Researcher: An isoleucine lies just before a leucine on one helix of our target, a YCII-related domain-containing protein from Chitinophaga, and a 71-residue minibinder rests against the pair.

The target is: MKHLLIALLLFAGTAKNTQHMKAFVVLVKVPLTYTTEQAKAVNPQWEKAIADWKASGHYITSFAYPGESKVIAQQAETKNPAHPEDSNVTTQQATIENLKQVSSILLRAENIDEATILAQSCPILKYGGSVEIREIPKGEPAIFPPLQ

The starting binder is: MDDLEILKKIMDMDNEELYNFFQENGLDVEELFQAALEAKNKGELTEDQFVRIKVQLLRYKVLAKRQAEQQ

Predicted complex (target, then binder):
Amino acid sequence: MKHLLIALLLFAGTAKNTQHMKAFVVLVKVPLTYTTEQAKAVNPQWEKAIADWKASGHYITSFAYPGESKVIAQQAETKNPAHPEDSNVTTQQATIENLKQVSSILLRAENIDEATILAQSCPILKYGGSVEIREIPKGEPAIFPPLQ
Amino acid sequence: MDDLEILKKIMDMDNEELYNFFQENGLDVEELFQAALEAKNKGELTEDQFVRIKVQLLRYKVLAKRQAEQQ
Repeated sequence: MKHLLIALLLFAGTAKNTQHMKAFVVLVKVPLTYTTEQAKAVNPQWEKAIADWKASGHYITSFAYPGESKVIAQQAETKNPAHPEDSNVTTQQATIENLKQVSSILLRAENIDEATILAQSCPILKYGGSVEIREIPKGEPAIFPPLQ
Repeated sequence: MDDLEILKKIMDMDNEELYNFFQENGLDVEELFQAALEAKNKGELTEDQFVRIKVQLLRYKVLAKRQAEQQ
């Protein structure tokens, strides 16, 4: 980064900020013990967080998928038993360390540190949940409505 | 106005209020972020208040960029 700036020292400190916002996914995870009643009680806090993100232009969209999941994985000790149809496919909640992923939020931000700050508004963090933030390298998915 | 008063005041501002407040008082995002971190570490802000302030600072950055692009 600095090496490019050294080569272009003609605009030290006066360059207009032409950096486009990048796109990030926020993967929302809740405890396996998280109930429908808890989710319902938290909804107003979600509405506030989303409203704030919309007001500042950071919100793109979100999706919830709290239902059943299927996982396909190759086990290190995979076998071909007499009943092979179940060896690599299981019905389970997608879990990591007693958490299940239940939604995704798409945000715009200048960089991952700013996206992380925005993601701290996620109310499930106060209820034992977690969020994982990842940059979407190609930016906002083309199949969504354009940003207005 | 001291920094803690400023930090608490911006939490609930809408876009127009926030932009005007920063411009009229010559406020700086990085300086206020450091003040917010210090206040949180002293127990003068709750974690929720600290998160709220950080979100408002990012909101101002967007507003300032939009205004600069209109000029």

Modeller: Every structure and binding outcome here is computed, not measured. That pair is the target's I117 and L118, and the binder meets it with its fourth helix. Along that helix, D48, R52, K61 and K65 form salt bridges with the target's K126, D52, E114 and E110, respectively.

Researcher: True or false: with N15I, the binder no longer binds as well as the starting design.

Modeller: True, it is predicted to bind less well. N15, on the binder's second helix, hydrogen-bonds to the backbone of target A55. Isoleucine's side chain cannot do that, which may matter in this arrangement. The mutant has no reliable placement, so we keep the starting design as the parent, our best so far.

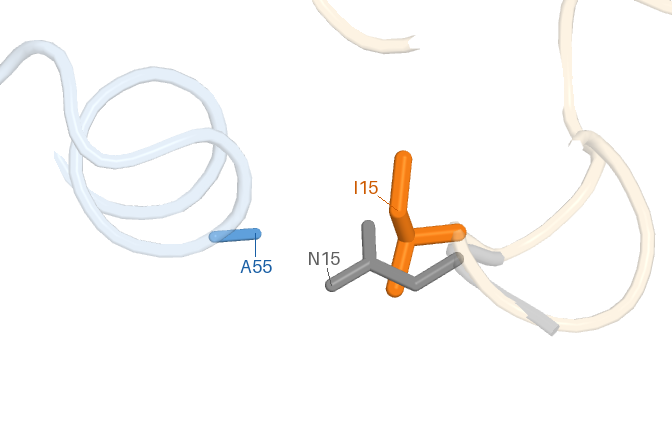
N15I near target A55, with the old side chain gray, the new one orange and target residues blue. Only one of the repeated predictions is pictured each time, with dashes for its possible hydrogen bonds; the description keeps to bonds found in a majority of the models.

Researcher: Does K65R improve affinity?

Modeller: Yes, predicted affinity improves. Arginine keeps the lysine's salt bridge to target E110 and also lies against target H20. Its broad, flat charged group probably offers more contact surface. This mutant becomes the parent.

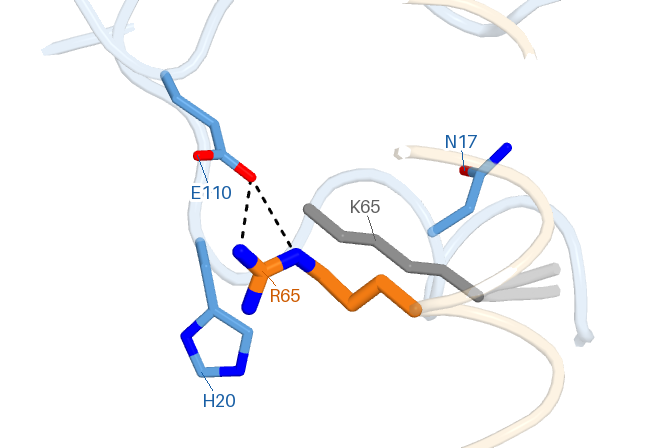
K65R with target N17, H20 and E110.

Researcher: If the binder carried V55I/R59I, would binding get stronger?

Modeller: No, it is expected to weaken sharply. Both sit on the fourth helix, where V55 grazes target I117, L118 and S121, and R59 rests against target S56. The mutant's position is uncertain, and this pair alone cannot tell us which mutation is responsible.

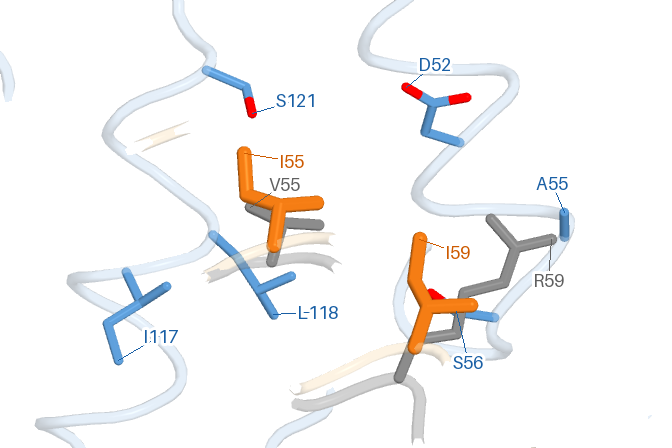
V55I/R59I with target D52, S56, I117 and L118.

Researcher: Is binding diminished in the V55I/L58V mutant?

Modeller: Yes, greatly diminished in the prediction. The parent's L58 nestles against target E114, I117 and L118. Enlarging one side chain while shortening its neighbour a turn away may spoil that fit, but there is no trustworthy arrangement to inspect.

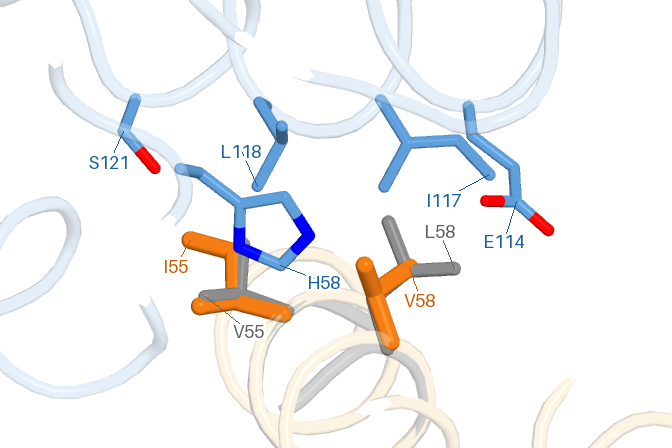
V55I/L58V with target E114, I117, L118 and S121.

Researcher: Does R59I alone disrupt association?

Modeller: Yes, modelled association is badly disrupted, and the binder finds no dependable position. A long, flexible arginine reaching target S56 gives way to a short, branched, nonpolar side chain. On this parent, that is enough for a large loss without V55I.

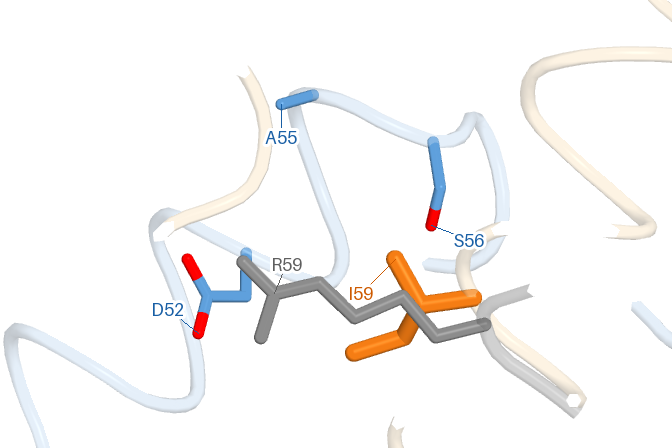
R59I with target D52, A55 and S56.

Researcher: True or false: with R59I/K61M, the binder falls short of the parent.

Modeller: True, its predicted binding is far weaker. Binder K61 forms salt bridges with target E110 and E114, which neutral methionine cannot replace. Still, the placement is unresolved, and R59I already causes a large drop, so the cost of K61M is unknown.

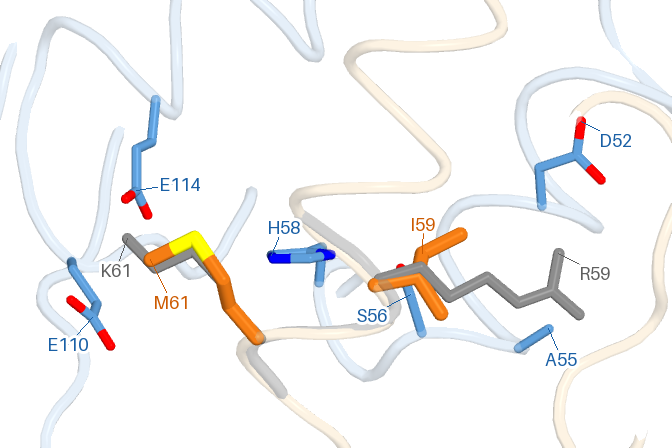
R59I/K61M with target D52, S56, E110 and E114.

Researcher: Can you tell me whether V55I alone improves affinity?

Modeller: It doesn't; computed affinity drops. Where valine only brushes target I117, L118 and S121, isoleucine presses against L118, and the binder shifts. I infer that even one extra carbon is awkward to accommodate here.

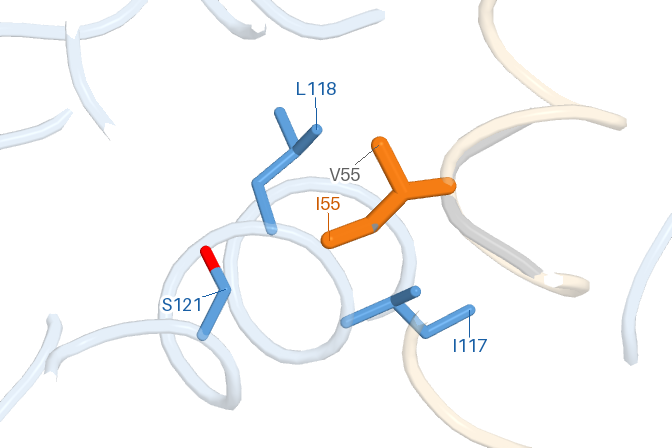
V55I with target I117, L118 and S121.

Researcher: Would binding get stronger with V51P?

Modeller: No, it is predicted to become much weaker. Binder V51 leans on target Q120 from the fourth helix. Proline lacks the backbone hydrogen that helical bonding uses, so it may distort that helix, though the mutant's placement is too doubtful to show this.

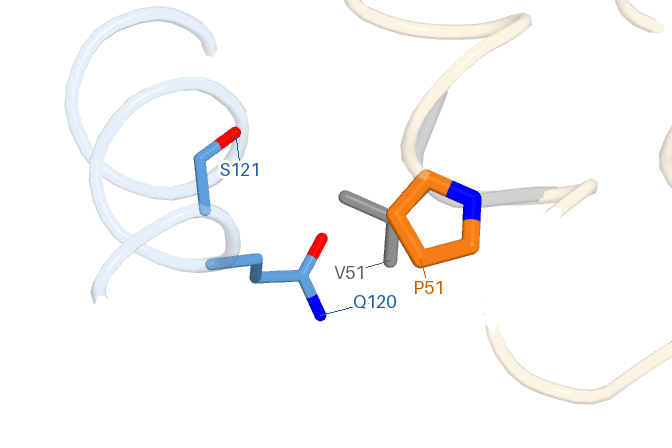
V51P with target Q120 and S121.

Researcher: Is binding diminished with L58V/V62G?

Modeller: No, it is greatly enhanced in the prediction. V58 keeps leucine's contacts with target E114, I117 and L118. V62 skims target M21, S56 and H58, while glycine skims only S56 and H58. The binder shifts, bringing its V55 against target I117 and its R59 against target D52, though also near the like charge of target K48.

Meanwhile, binder N15 loses its hydrogen bond, D48 loses its salt bridge, and R52 moves away from target K48. Smaller side chains may let the helix seat better, but neither mutation is tested alone, so they share the credit. This is the new parent.

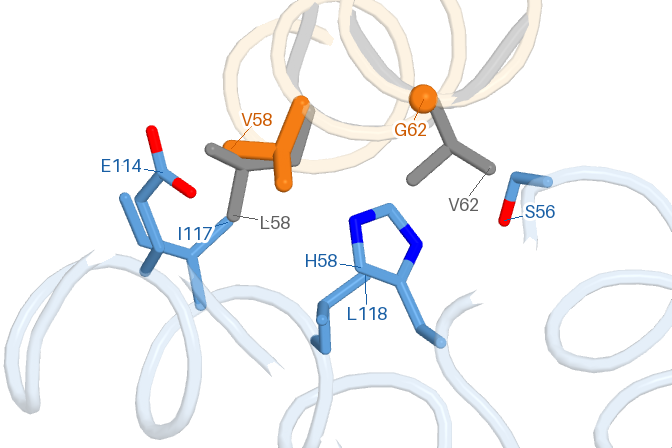
L58V/V62G with target S56, H58, E114, I117 and L118.

Researcher: Does V55W disrupt association?

Modeller: Yes, the modelled disruption is severe. Valine sits against target I117, whereas tryptophan spreads across D52, I117, L118 and S121, and binder R59 loses its packing against target D52. The ring touches more but probably crowds the interface, consistent with the smaller penalty for isoleucine earlier.

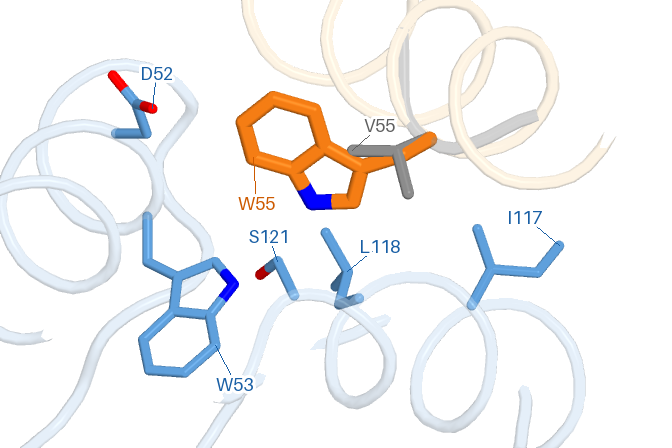
V55W with target D52, W53, I117, L118 and S121.

Researcher: True or false: with E24M, the binder no longer binds as well as the parent.

Modeller: False, it is expected to bind about as well. Neither side chain at this second-helix position makes lasting contact with the target. The binder does shift, and its R65 loses the salt bridge to target E110, without an evident cost. The parent stays.

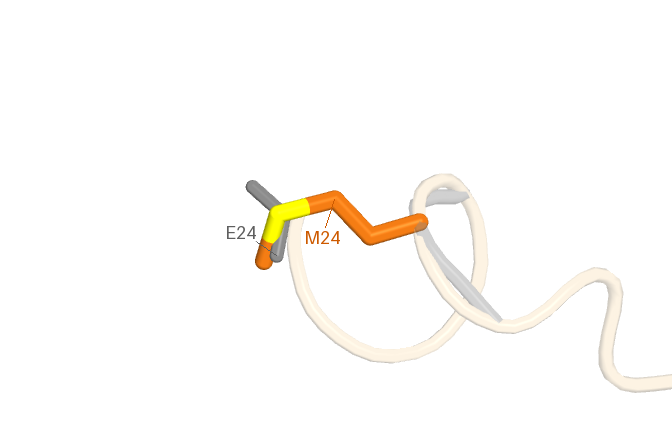
E24M, with no target residue close enough to draw.

Researcher: Does V51D improve affinity?

Modeller: No, predicted affinity is roughly steady. Aspartate rests against target Q120 just as valine does. That polar neighbour apparently accepts either a charged or a nonpolar partner, which suggests that proline's trouble lies in the backbone. We keep V51.

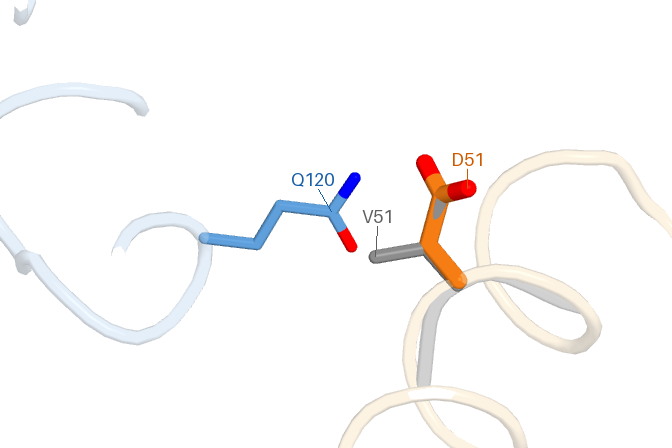
V51D with target Q120.

Researcher: If the binder carried R65L/E69K, would binding strengthen?

Modeller: No, computed binding weakens instead. R65 lies against target M21 and pairs with target E110, while leucine only grazes Q19 and M21. Binder position 69 has no persistent target contact before or after. Losing arginine's reach and charge is the likelier cause, although E69K may contribute.

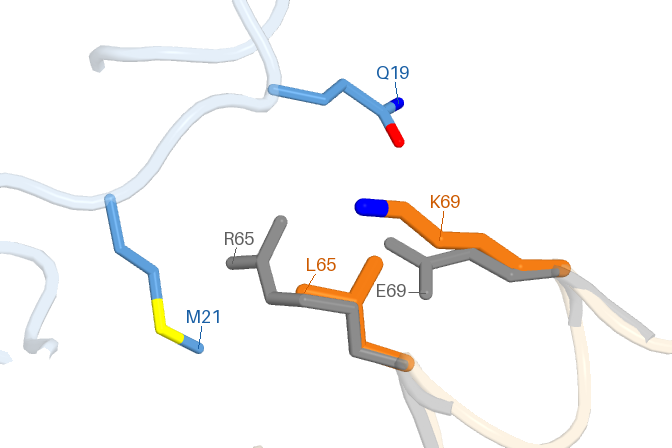
R65L/E69K with target Q19 and M21.

Researcher: Is binding diminished by R59I on the current parent?

Modeller: No, predicted binding is enhanced. Here R59 forms a salt bridge with target D52 but sits near the positive target K48. Isoleucine gives up both the attraction and the repulsion, and fits against target D52, S56 and L118. As the binder shifts, its N15 gains a hydrogen bond to target D52 and its L63 meets target A55.

This mutation is very costly before L58V/V62G, so that pair probably positions the helix where a shorter nonpolar side chain can fit. We carry R59I forward.

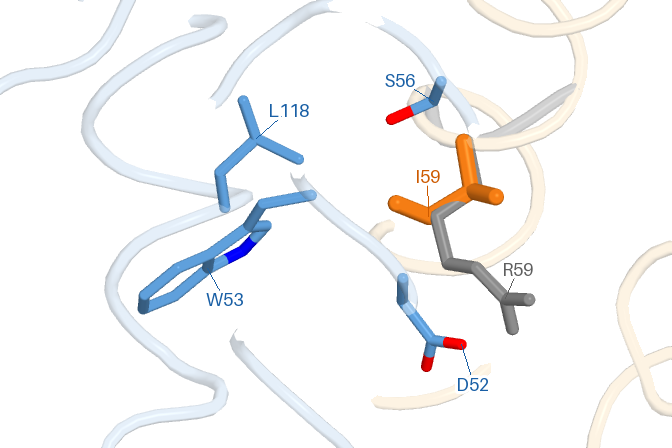
R59I with target D52, W53, S56 and L118.

Researcher: Does N15I disrupt association in this parent?

Modeller: No, modelled association is essentially unaffected. Asparagine's hydrogen bond to target D52 is replaced by isoleucine's packing against the same residue, with a shift of the binder. That may compensate here in a way the starting arrangement does not allow. N15 stays.

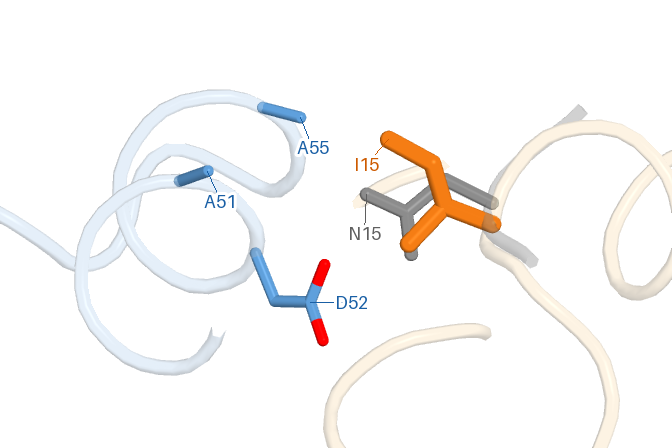
N15I with target A51, D52 and A55.

Researcher: True or false: with F33Q, the binder no longer matches the parent.

Modeller: False, predicted binding is about the same. F33, on the binder's third helix, just brushes target A7, and glutamine makes no lasting contact. The binder shifts, but the ring seems to contribute little, and the parent is unchanged.

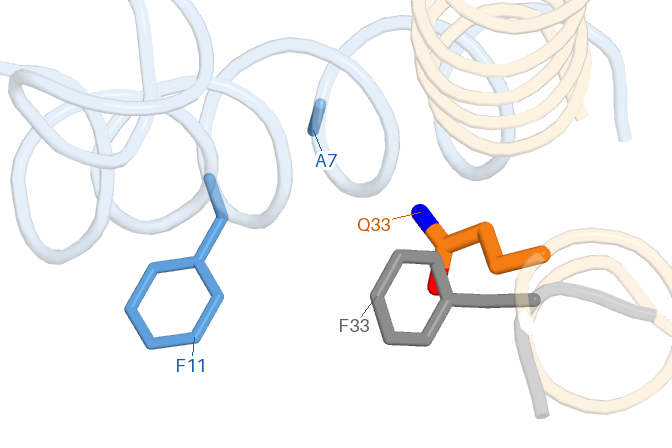
F33Q with target A7 and F11.

Researcher: Which design is best overall?

Modeller: The one carrying L58V/R59I/V62G/K65R. It is predicted to bind far better than the start, with a confidently modelled interface.

Its sequence is: MDDLEILKKIMDMDNEELYNFFQENGLDVEELFQAALEAKNKGELTEDQFVRIKVQLVIYKGLARRQAEQQ

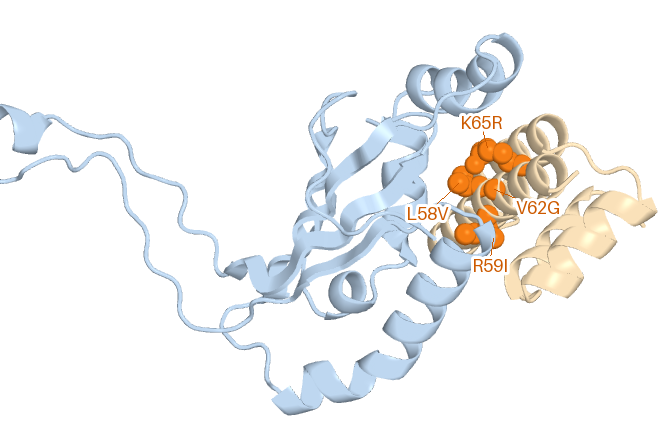
The final complex, with the target pale blue, the binder pale orange and side chains that differ from the start as orange spheres.

Researcher: What does this target want from a binder?

Modeller: The predictions favor a fourth helix with compact nonpolar side chains at its centre: V55 and V58 against the target's I117 and L118 patch, with glycine at 62. Once V58 and G62 are present, they favor I59 against target D52, S56 and L118.

Farther along, they favor long, positive side chains, with binder K61 pairing with target E110 and E114, and R65 with E110, though K61 is never changed alone. Binder L63 against target A55 and S56, and R66 hydrogen-bonding to the backbone of target K54 and A55, extend the interface but are untested. Binder positions 15, 24, 33 and 51 each tolerate a substitution in the later parents.

The predictions argue against extra bulk at 55, proline at 51, the R65L/E69K pair, and isoleucine at 59 while L58 and V62 remain.